A phenylalanine sits in a loop just ahead of the Cys-Asp-Gly-Ser-His motif that gives this target its name. The target is a CDGSH-type zinc finger protein from Actinomycetes, possibly just one domain of it, and the binder is a nanobody of 121 residues.

Target sequence: MTDDSAPEANSQTKPTTIKTVDNGPLQIKGAAQLVDHDGNSYDTGKTIFLCRCGESRNKPFCDGSHAKVGFVAGQRAAAAEQAQDA

Starting nanobody: QVQLQESGGGLVQAGGSLRLSCAASRSIDNFLGVNWYRQPPGMQRELVATIYMYGRTKYADSVKGRFTISRDRARNTVYLQMNSLKPEDTGVYYCNADVLYDDTPLPYAYWGQGTQVTVSS

Co-folded model of the target and the binder:
Amino acid sequence: MTDDSAPEANSQTKPTTIKTVDNGPLQIKGAAQLVDHDGNSYDTGKTIFLCRCGESRNKPFCDGSHAKVGFVAGQRAAAAEQAQDA
Amino acid sequence: QVQLQESGGGLVQAGGSLRLSCAASRSIDNFLGVNWYRQPPGMQRELVATIYMYGRTKYADSVKGRFTISRDRARNTVYLQMNSLKPEDTGVYYCNADVLYDDTPLPYAYWGQGTQVTVSS
């Protein structure tokens, strides 16, 4: 059993993204397995919204409470020039 | 735009059962929650049941043990199974969804047009 082989030719994996949506949840797009403390998997869809505000009544998932409580978070990772990407 | 269409209402005798359906016009994978509300004749609308993203459910005390909310992601549909119906369950039942779109912080609320449930004694 080896892991040094290239993937199949027509398969290309994009990195999973986790976005800190302004004043809202963590948004996850891409392949991800969400597990509890004991390693049990949650049943999730294509896009995952996780609570960032701490107020969700359906933790770990967002339930919209961030909007009701007026959660504010708008931080950016860095001041950066616009990047061009093809 | 999300469109929600309720169905399954009707006239039923007390003690009977109905199953309501709320069909969404697109995938329900990013719905934060789907709610059933009801509006009894001459009264304000009240929350009956909620199914949250990934399956947690909550119920009004008046329906606990009699009503069950569930979903079928493959059919983009949420159900309300109503058992042991009572005349006080009479009303218009509305499906409501809170949808969070990519890259936006505010959920958008969508409502169906409602389906009549009448429970005769």

Residues are numbered sequentially along each chain, not by an antibody scheme. Every structure and outcome here is computed, and none is measured.

That phenylalanine is the target's Phe61, and the nanobody's CDR2 lies against it and nearby Asn58. CDR1 meets the target's Cys62 and Asp63, while CDR3 reaches across its Pro25 and Phe49 toward Lys19 and Lys29. Each candidate adds one mutation to the best design so far, the incumbent, and is compared with it.

## Tryptophan at 54

What happens when Tyr54 in CDR2 becomes Trp? The mutation is expected to hurt. Tyrosine rests against the target's Thr44 and Phe61 and hydrogen bonds to the backbone of Thr47. With tryptophan, the complex cannot be modelled reliably. The larger ring may fit poorly, though there are no contacts to confirm it.

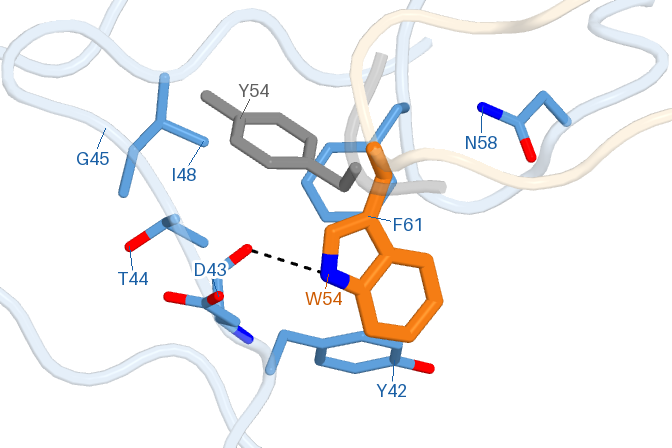
Tyr54 to Trp near the target's Thr44, Gly45 and Phe61, with the old side chain gray, the new one orange and target residues blue. Dashes in these pictures mark polar contacts in a single prediction; the text follows the consensus of the predictions, so the two can differ.

## Isoleucine at 53

How does Met53 to Ile fare, next door in CDR2? It is expected to help, and becomes the incumbent. Methionine lies against the target's Phe49, whereas isoleucine only grazes Asn58 and Phe61. Those contacts do not explain the gain, but a shorter, branched side chain may steady the loop.

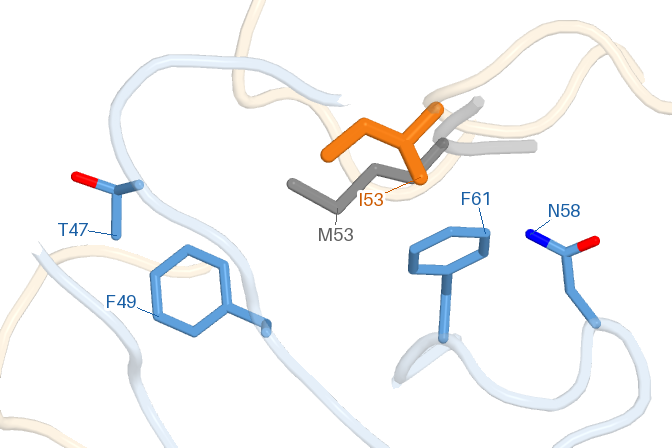
Met53 to Ile, with the target's Phe49, Asn58 and Phe61.

## Valine at 53

What about going on from Ile53 to Val? This is also expected to help, and valine is carried forward. Isoleucine's glancing contacts give way to real packing against the target's Phe61. Valine keeps the branch but is a carbon smaller, which perhaps lets it settle closer to the ring.

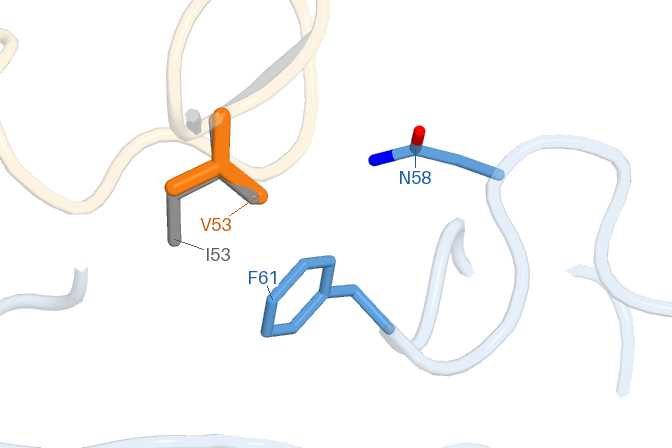
Ile53 to Val, with the target's Asn58 and Phe61.

## Arginine at 54

What does Tyr54 to Arg do? We can expect it to hurt. In the current incumbent, tyrosine contacts the target's Asp43, Thr44 and Phe61, and its backbone hydrogen bond goes to Gly45. Arginine touches the same residues but bonds to the backbone of Asp43. A flexible, charged chain is probably a poorer partner for Phe61 than a rigid ring.

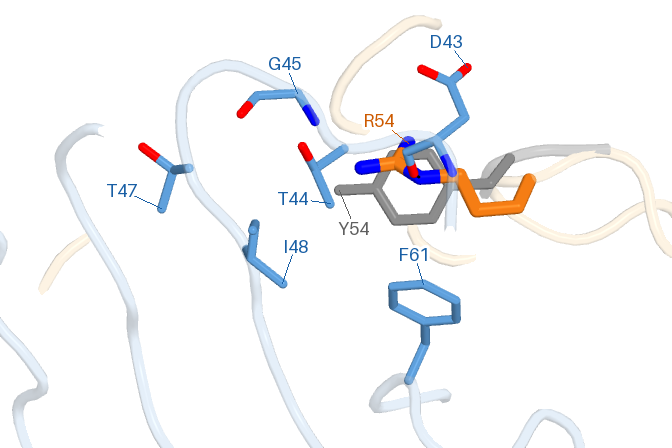
Tyr54 to Arg, with the target's Asp43, Thr44, Gly45 and Phe61.

## Glycine at 56

And Arg56 to Gly, further along CDR2? Removing the side chain is expected to hurt. Arginine brushes the target's Arg57, Asn58 and Lys59, while glycine just reaches Asn58, and the binder's Tyr54 shifts its packing from Asp43 to Gly45. Even a lightly engaged arginine may help position the loop.

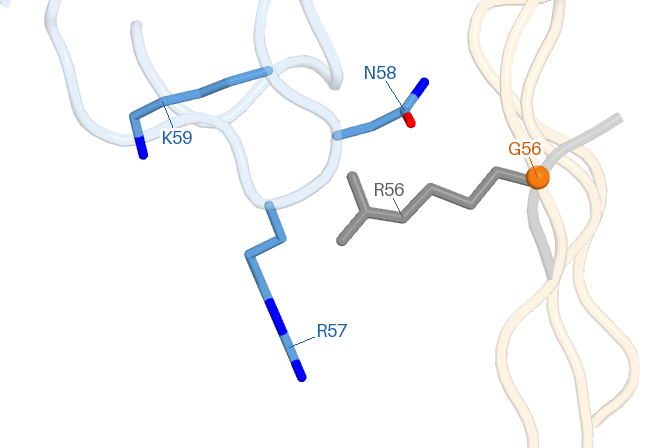
Arg56 to Gly, with the target's Arg57, Asn58 and Lys59.

## Methionine at 101

Over in CDR3, what comes of Tyr101 to Met? It is expected to hurt badly. Tyrosine makes only faint contact with the target's Phe49, yet the methionine candidate yields no trustworthy arrangement of the complex. So slight a contact cannot account for that, and the ring may instead support the shape of CDR3.

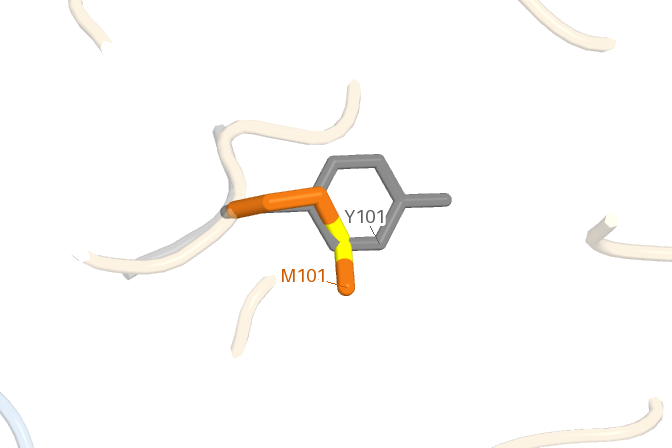
Tyr101 to Met, with no target residue near enough to be drawn.

## Glutamate at 58

How does the binder respond to Lys58 to Glu, in CDR2? The charge reversal is expected to help, giving a new incumbent. Lysine sits at the fringe of the target's Arg57, positive beside positive, whereas glutamate forms a salt bridge with it. The binder's Arg56 also gains a hydrogen bond to the target's Asn58, though Tyr54 leaves Asp43. Trading likely repulsion for attraction is the natural explanation.

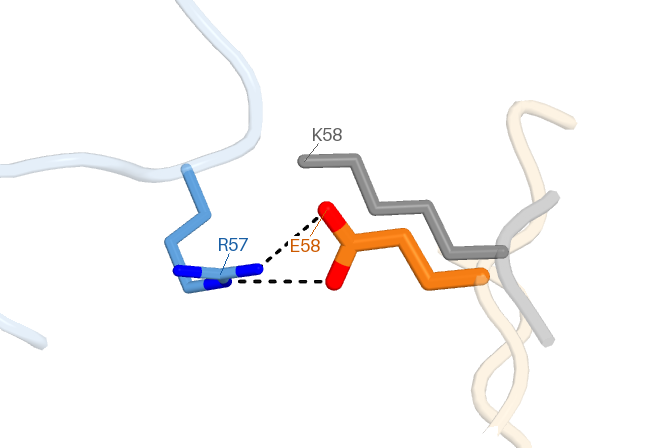
Lys58 to Glu, with the target's Arg57.

## Isoleucine at 54

Where does Tyr54 to Ile leave the design? The mutation is expected to hurt a great deal. Isoleucine contacts the target's Asn58 and Phe61 but gives up Thr44 and the bond to Gly45. The binder's Val53 backbone and Arg56 lose hydrogen bonds to Asn58, and Tyr52 comes off Asp63. Although Asp102 gains contact with the target's Gln27, the shorter side chain appears to unsettle much of CDR2.

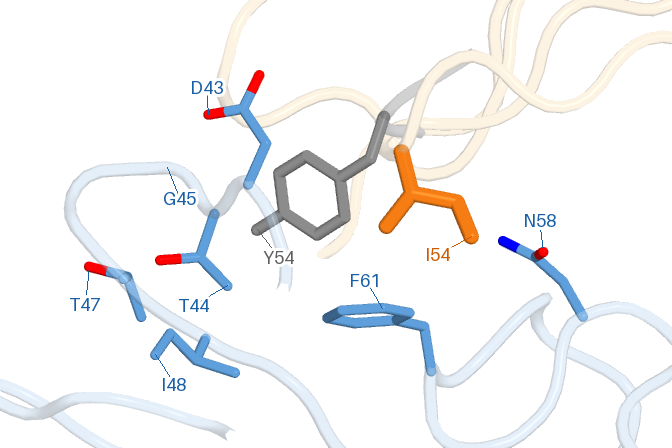
Tyr54 to Ile, with the target's Thr44, Gly45, Asn58 and Phe61.

## Phenylalanine at 52

What is the effect of Tyr52 to Phe, in CDR2? It is expected to make little difference, so tyrosine stays. Both rings lie against the target's Asn58 and Asp63, and phenylalanine adds contact with Arg57. The hydroxyl seems dispensable here.

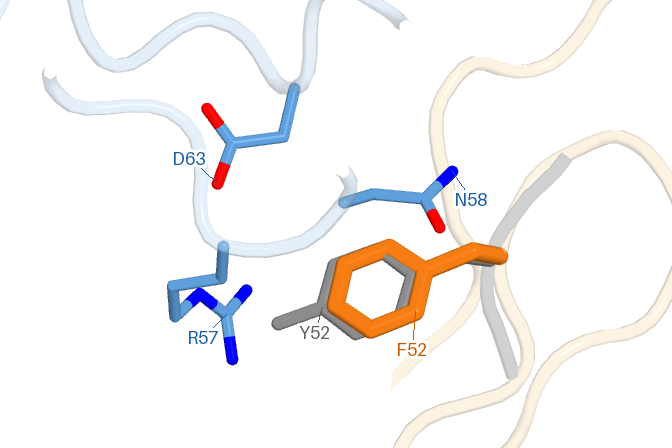
Tyr52 to Phe, with the target's Arg57, Asn58 and Asp63.

## Histidine at 54

How about Tyr54 to His? This candidate is expected to hurt. Histidine keeps the target's Phe61 but loses Thr44 and the Gly45 hydrogen bond, presumably because its ring is too short to span them. Elsewhere, the binder's Arg73 gains a salt bridge to the target's Asp43, while Arg56 loses its bond to Asn58.

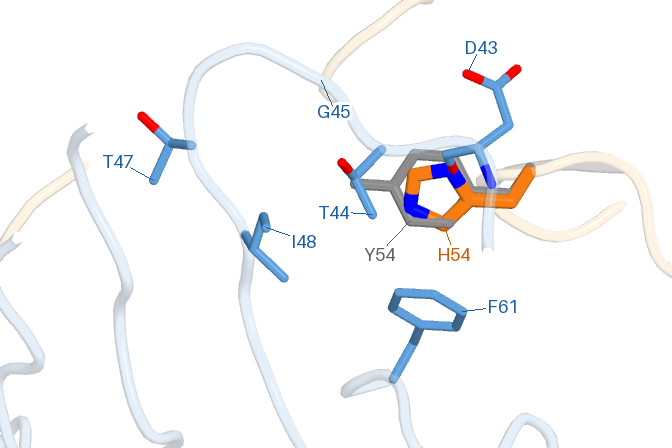
Tyr54 to His, with the target's Asp43, Thr44, Gly45 and Phe61.

## Leucine at 54

What follows from Tyr54 to Leu? Expect it to hurt severely. Leucine touches the target's Asp43 and Phe61, without tyrosine's hold on Thr44 and Gly45. As with isoleucine, the binder's Tyr52 leaves Asp63 and the Val53 backbone loses its bond to Asn58. Hydrophobic contact with Phe61 is apparently not enough.

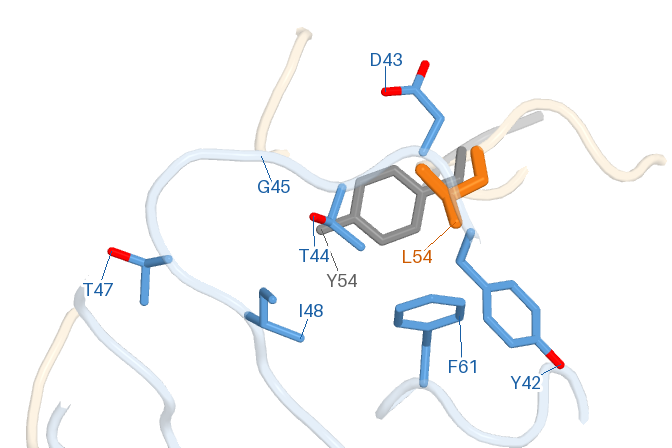
Tyr54 to Leu, with the target's Asp43, Thr44, Gly45 and Phe61.

## Isoleucine at 56

What does Arg56 to Ile bring? It is expected to hurt considerably. By now, arginine hydrogen bonds to the target's Asn58 and to the backbone of Arg57. Isoleucine merely leans on Asn58, while the binder's Tyr54 regains contact with Asp43. Like glycine, it has no side-chain donor to offer this polar loop, which may explain the loss.

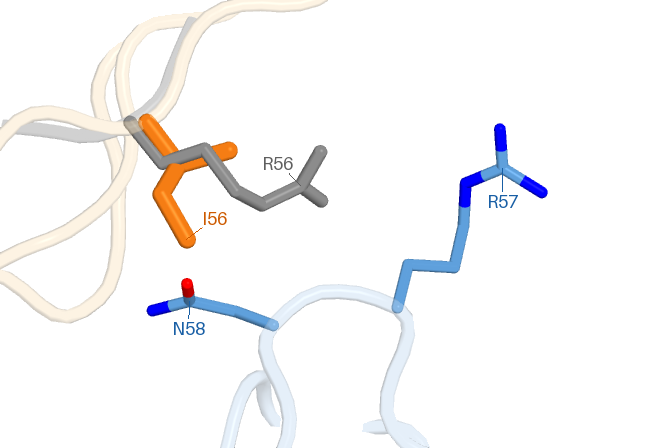
Arg56 to Ile, with the target's Arg57 and Asn58.

## Tyrosine at 100

How does Leu100 to Tyr play out in CDR3? The mutation is expected to hurt heavily. Leucine nestles against the target's Pro25 and Phe49, a good nonpolar match. No dependable complex emerges with tyrosine, so it is only an inference that the longer, polar-tipped ring crowds this patch.

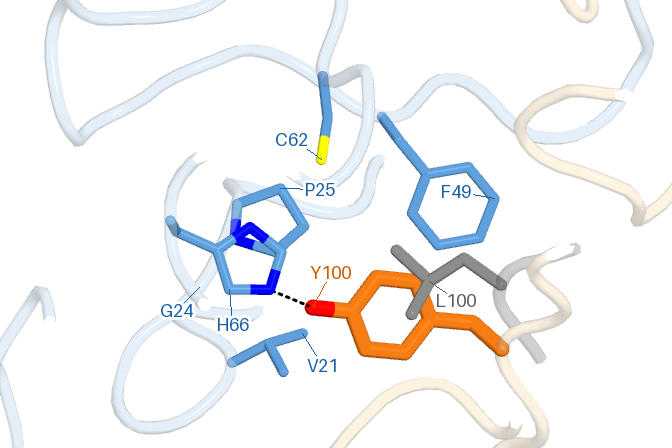
Leu100 to Tyr, with the target's Pro25, Phe49, Cys62 and His66.

## Proline at 106

And Leu106 to Pro, also in CDR3? This is expected to hurt. Leucine skims the target's Ala67, and proline skims both His66 and Ala67, so the contacts offer little explanation. With prolines already at 105 and 107, another may constrain the binder's backbone too much.

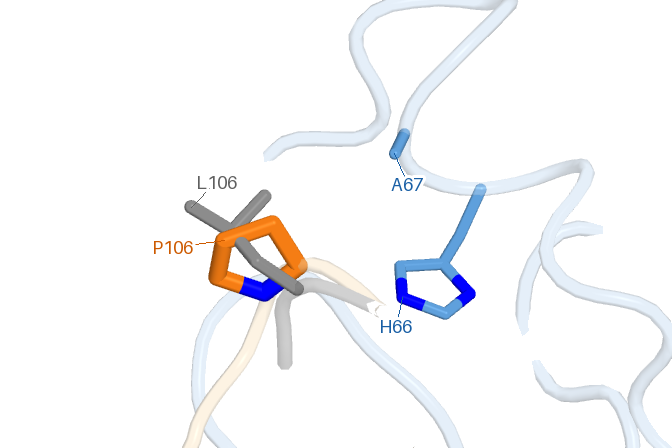
Leu106 to Pro, with the target's His66 and Ala67.

## Valine at 107

What happens with Pro107 to Val, one step along? The mutation is expected to help, and joins the incumbent. Proline rests on the target's Ala67, and valine covers Gly64 as well. The binder's Pro105 also picks up contact with Asn23. A compact branch and a freer backbone plausibly let CDR3 lie closer to these small target residues.

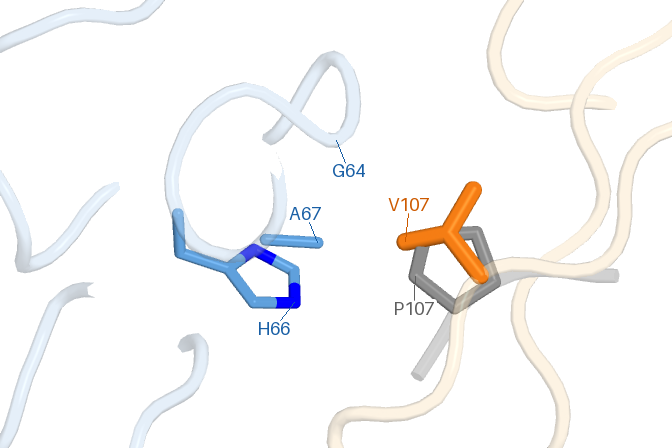
Pro107 to Val, with the target's Gly64, His66 and Ala67.

## Glycine at 32

In CDR1, what does Leu32 to Gly do? It is expected to hurt sharply. Leucine covers the target's Cys62 and Asp63, which glycine hardly reaches. The binder's Leu100 shifts from Pro25 to Cys62, Val53 returns to Phe61 after having drifted off it, and Glu58 loses its salt bridge. The interface seems to rearrange around the gap.

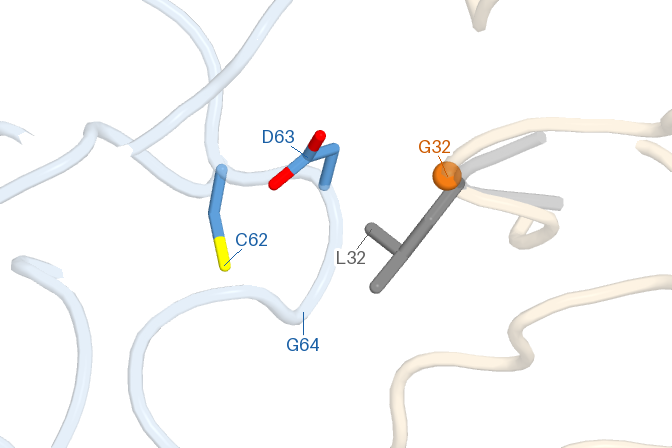
Leu32 to Gly, with the target's Cys62, Asp63 and Gly64.

## Aspartate at 101

How does Tyr101 to Asp compare with the incumbent? It is expected to hurt a lot. Both side chains make only marginal contact with the target's Phe49, leaving the result unexplained by the interface. Since neither methionine nor aspartate can stand in, the ring may have a structural job within the binder.

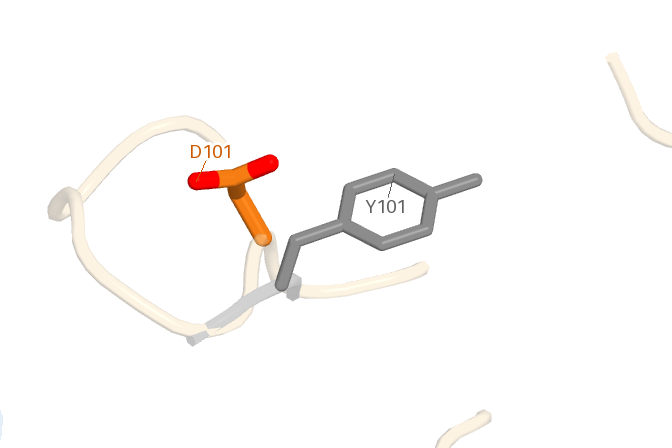
Tyr101 to Asp, with no target residue near enough to be drawn.

## Asparagine at 52

What comes of Tyr52 to Asn? This mutation is expected to hurt greatly. Asparagine hydrogen bonds to the target's Asn58 but gives up the ring's packing on Asn58 and Asp63. The binder's Tyr54 loses its bond to Gly45, and both Arg56 and Glu58 lose their bonds to Arg57. Given that phenylalanine is tolerated, the ring itself probably holds CDR2 in place.

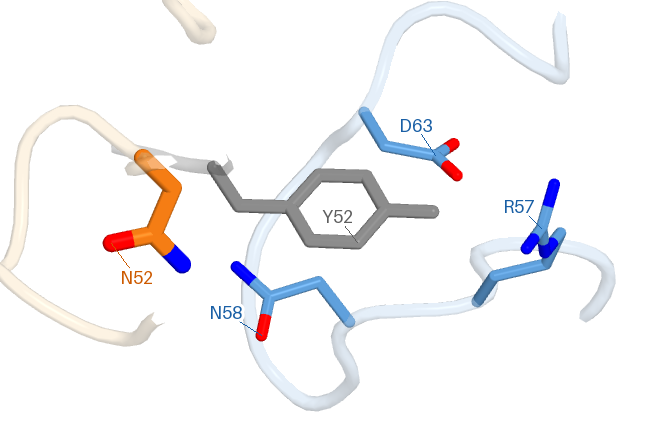
Tyr52 to Asn, with the target's Arg57, Asn58 and Asp63.

## What this target wants

The best design combines Met53 to Val (by way of Ile), Lys58 to Glu and Pro107 to Val. It is predicted to be far better than the start, and its interface is modelled with confidence.

Final nanobody: QVQLQESGGGLVQAGGSLRLSCAASRSIDNFLGVNWYRQPPGMQRELVATIYVYGRTEYADSVKGRFTISRDRARNTVYLQMNSLKPEDTGVYYCNADVLYDDTPLVYAYWGQGTQVTVSS

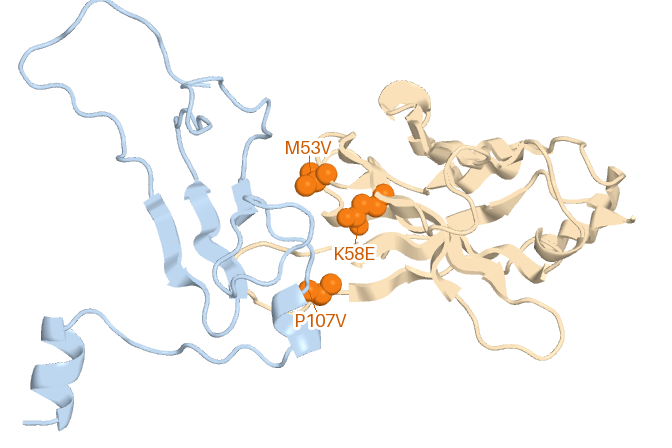
The final complex, with the target pale blue, the binder pale orange and the side chains that differ from the start as orange spheres.

In CDR2, the predictions favor an aromatic ring at 52 against the target's Asn58 and Asp63, and tyrosine at 54, which spans Thr44 and Phe61 and bonds to the Gly45 backbone. They favor a small branched residue at 53, although it makes no notable contact in the final model. Arg56 supplies hydrogen bonds to the target's Arg57 and Asn58, and Glu58 answers the charge of Arg57.

Elsewhere, they favor Leu32 over the target's Cys62 and Asp63, Leu100 on Pro25 and Phe49, and Val107 on Gly64 and Ala67. The binder's Asp102 and Asp103 pair with the target's Lys29 and Lys19, and Asp103 also bonds to Gln27. Pro105 lies along the target's Val21 to Asn23, with a backbone bond to His66. These last three binder positions are never varied, so their preferences are untested.

The predictions argue against stripping the side chain from 32 or 56, putting isoleucine at 56, tyrosine at 100 or proline at 106, and giving up the ring at 52 or 101. Replacing Tyr54 is disfavored in every form tried, most of all with leucine or isoleucine.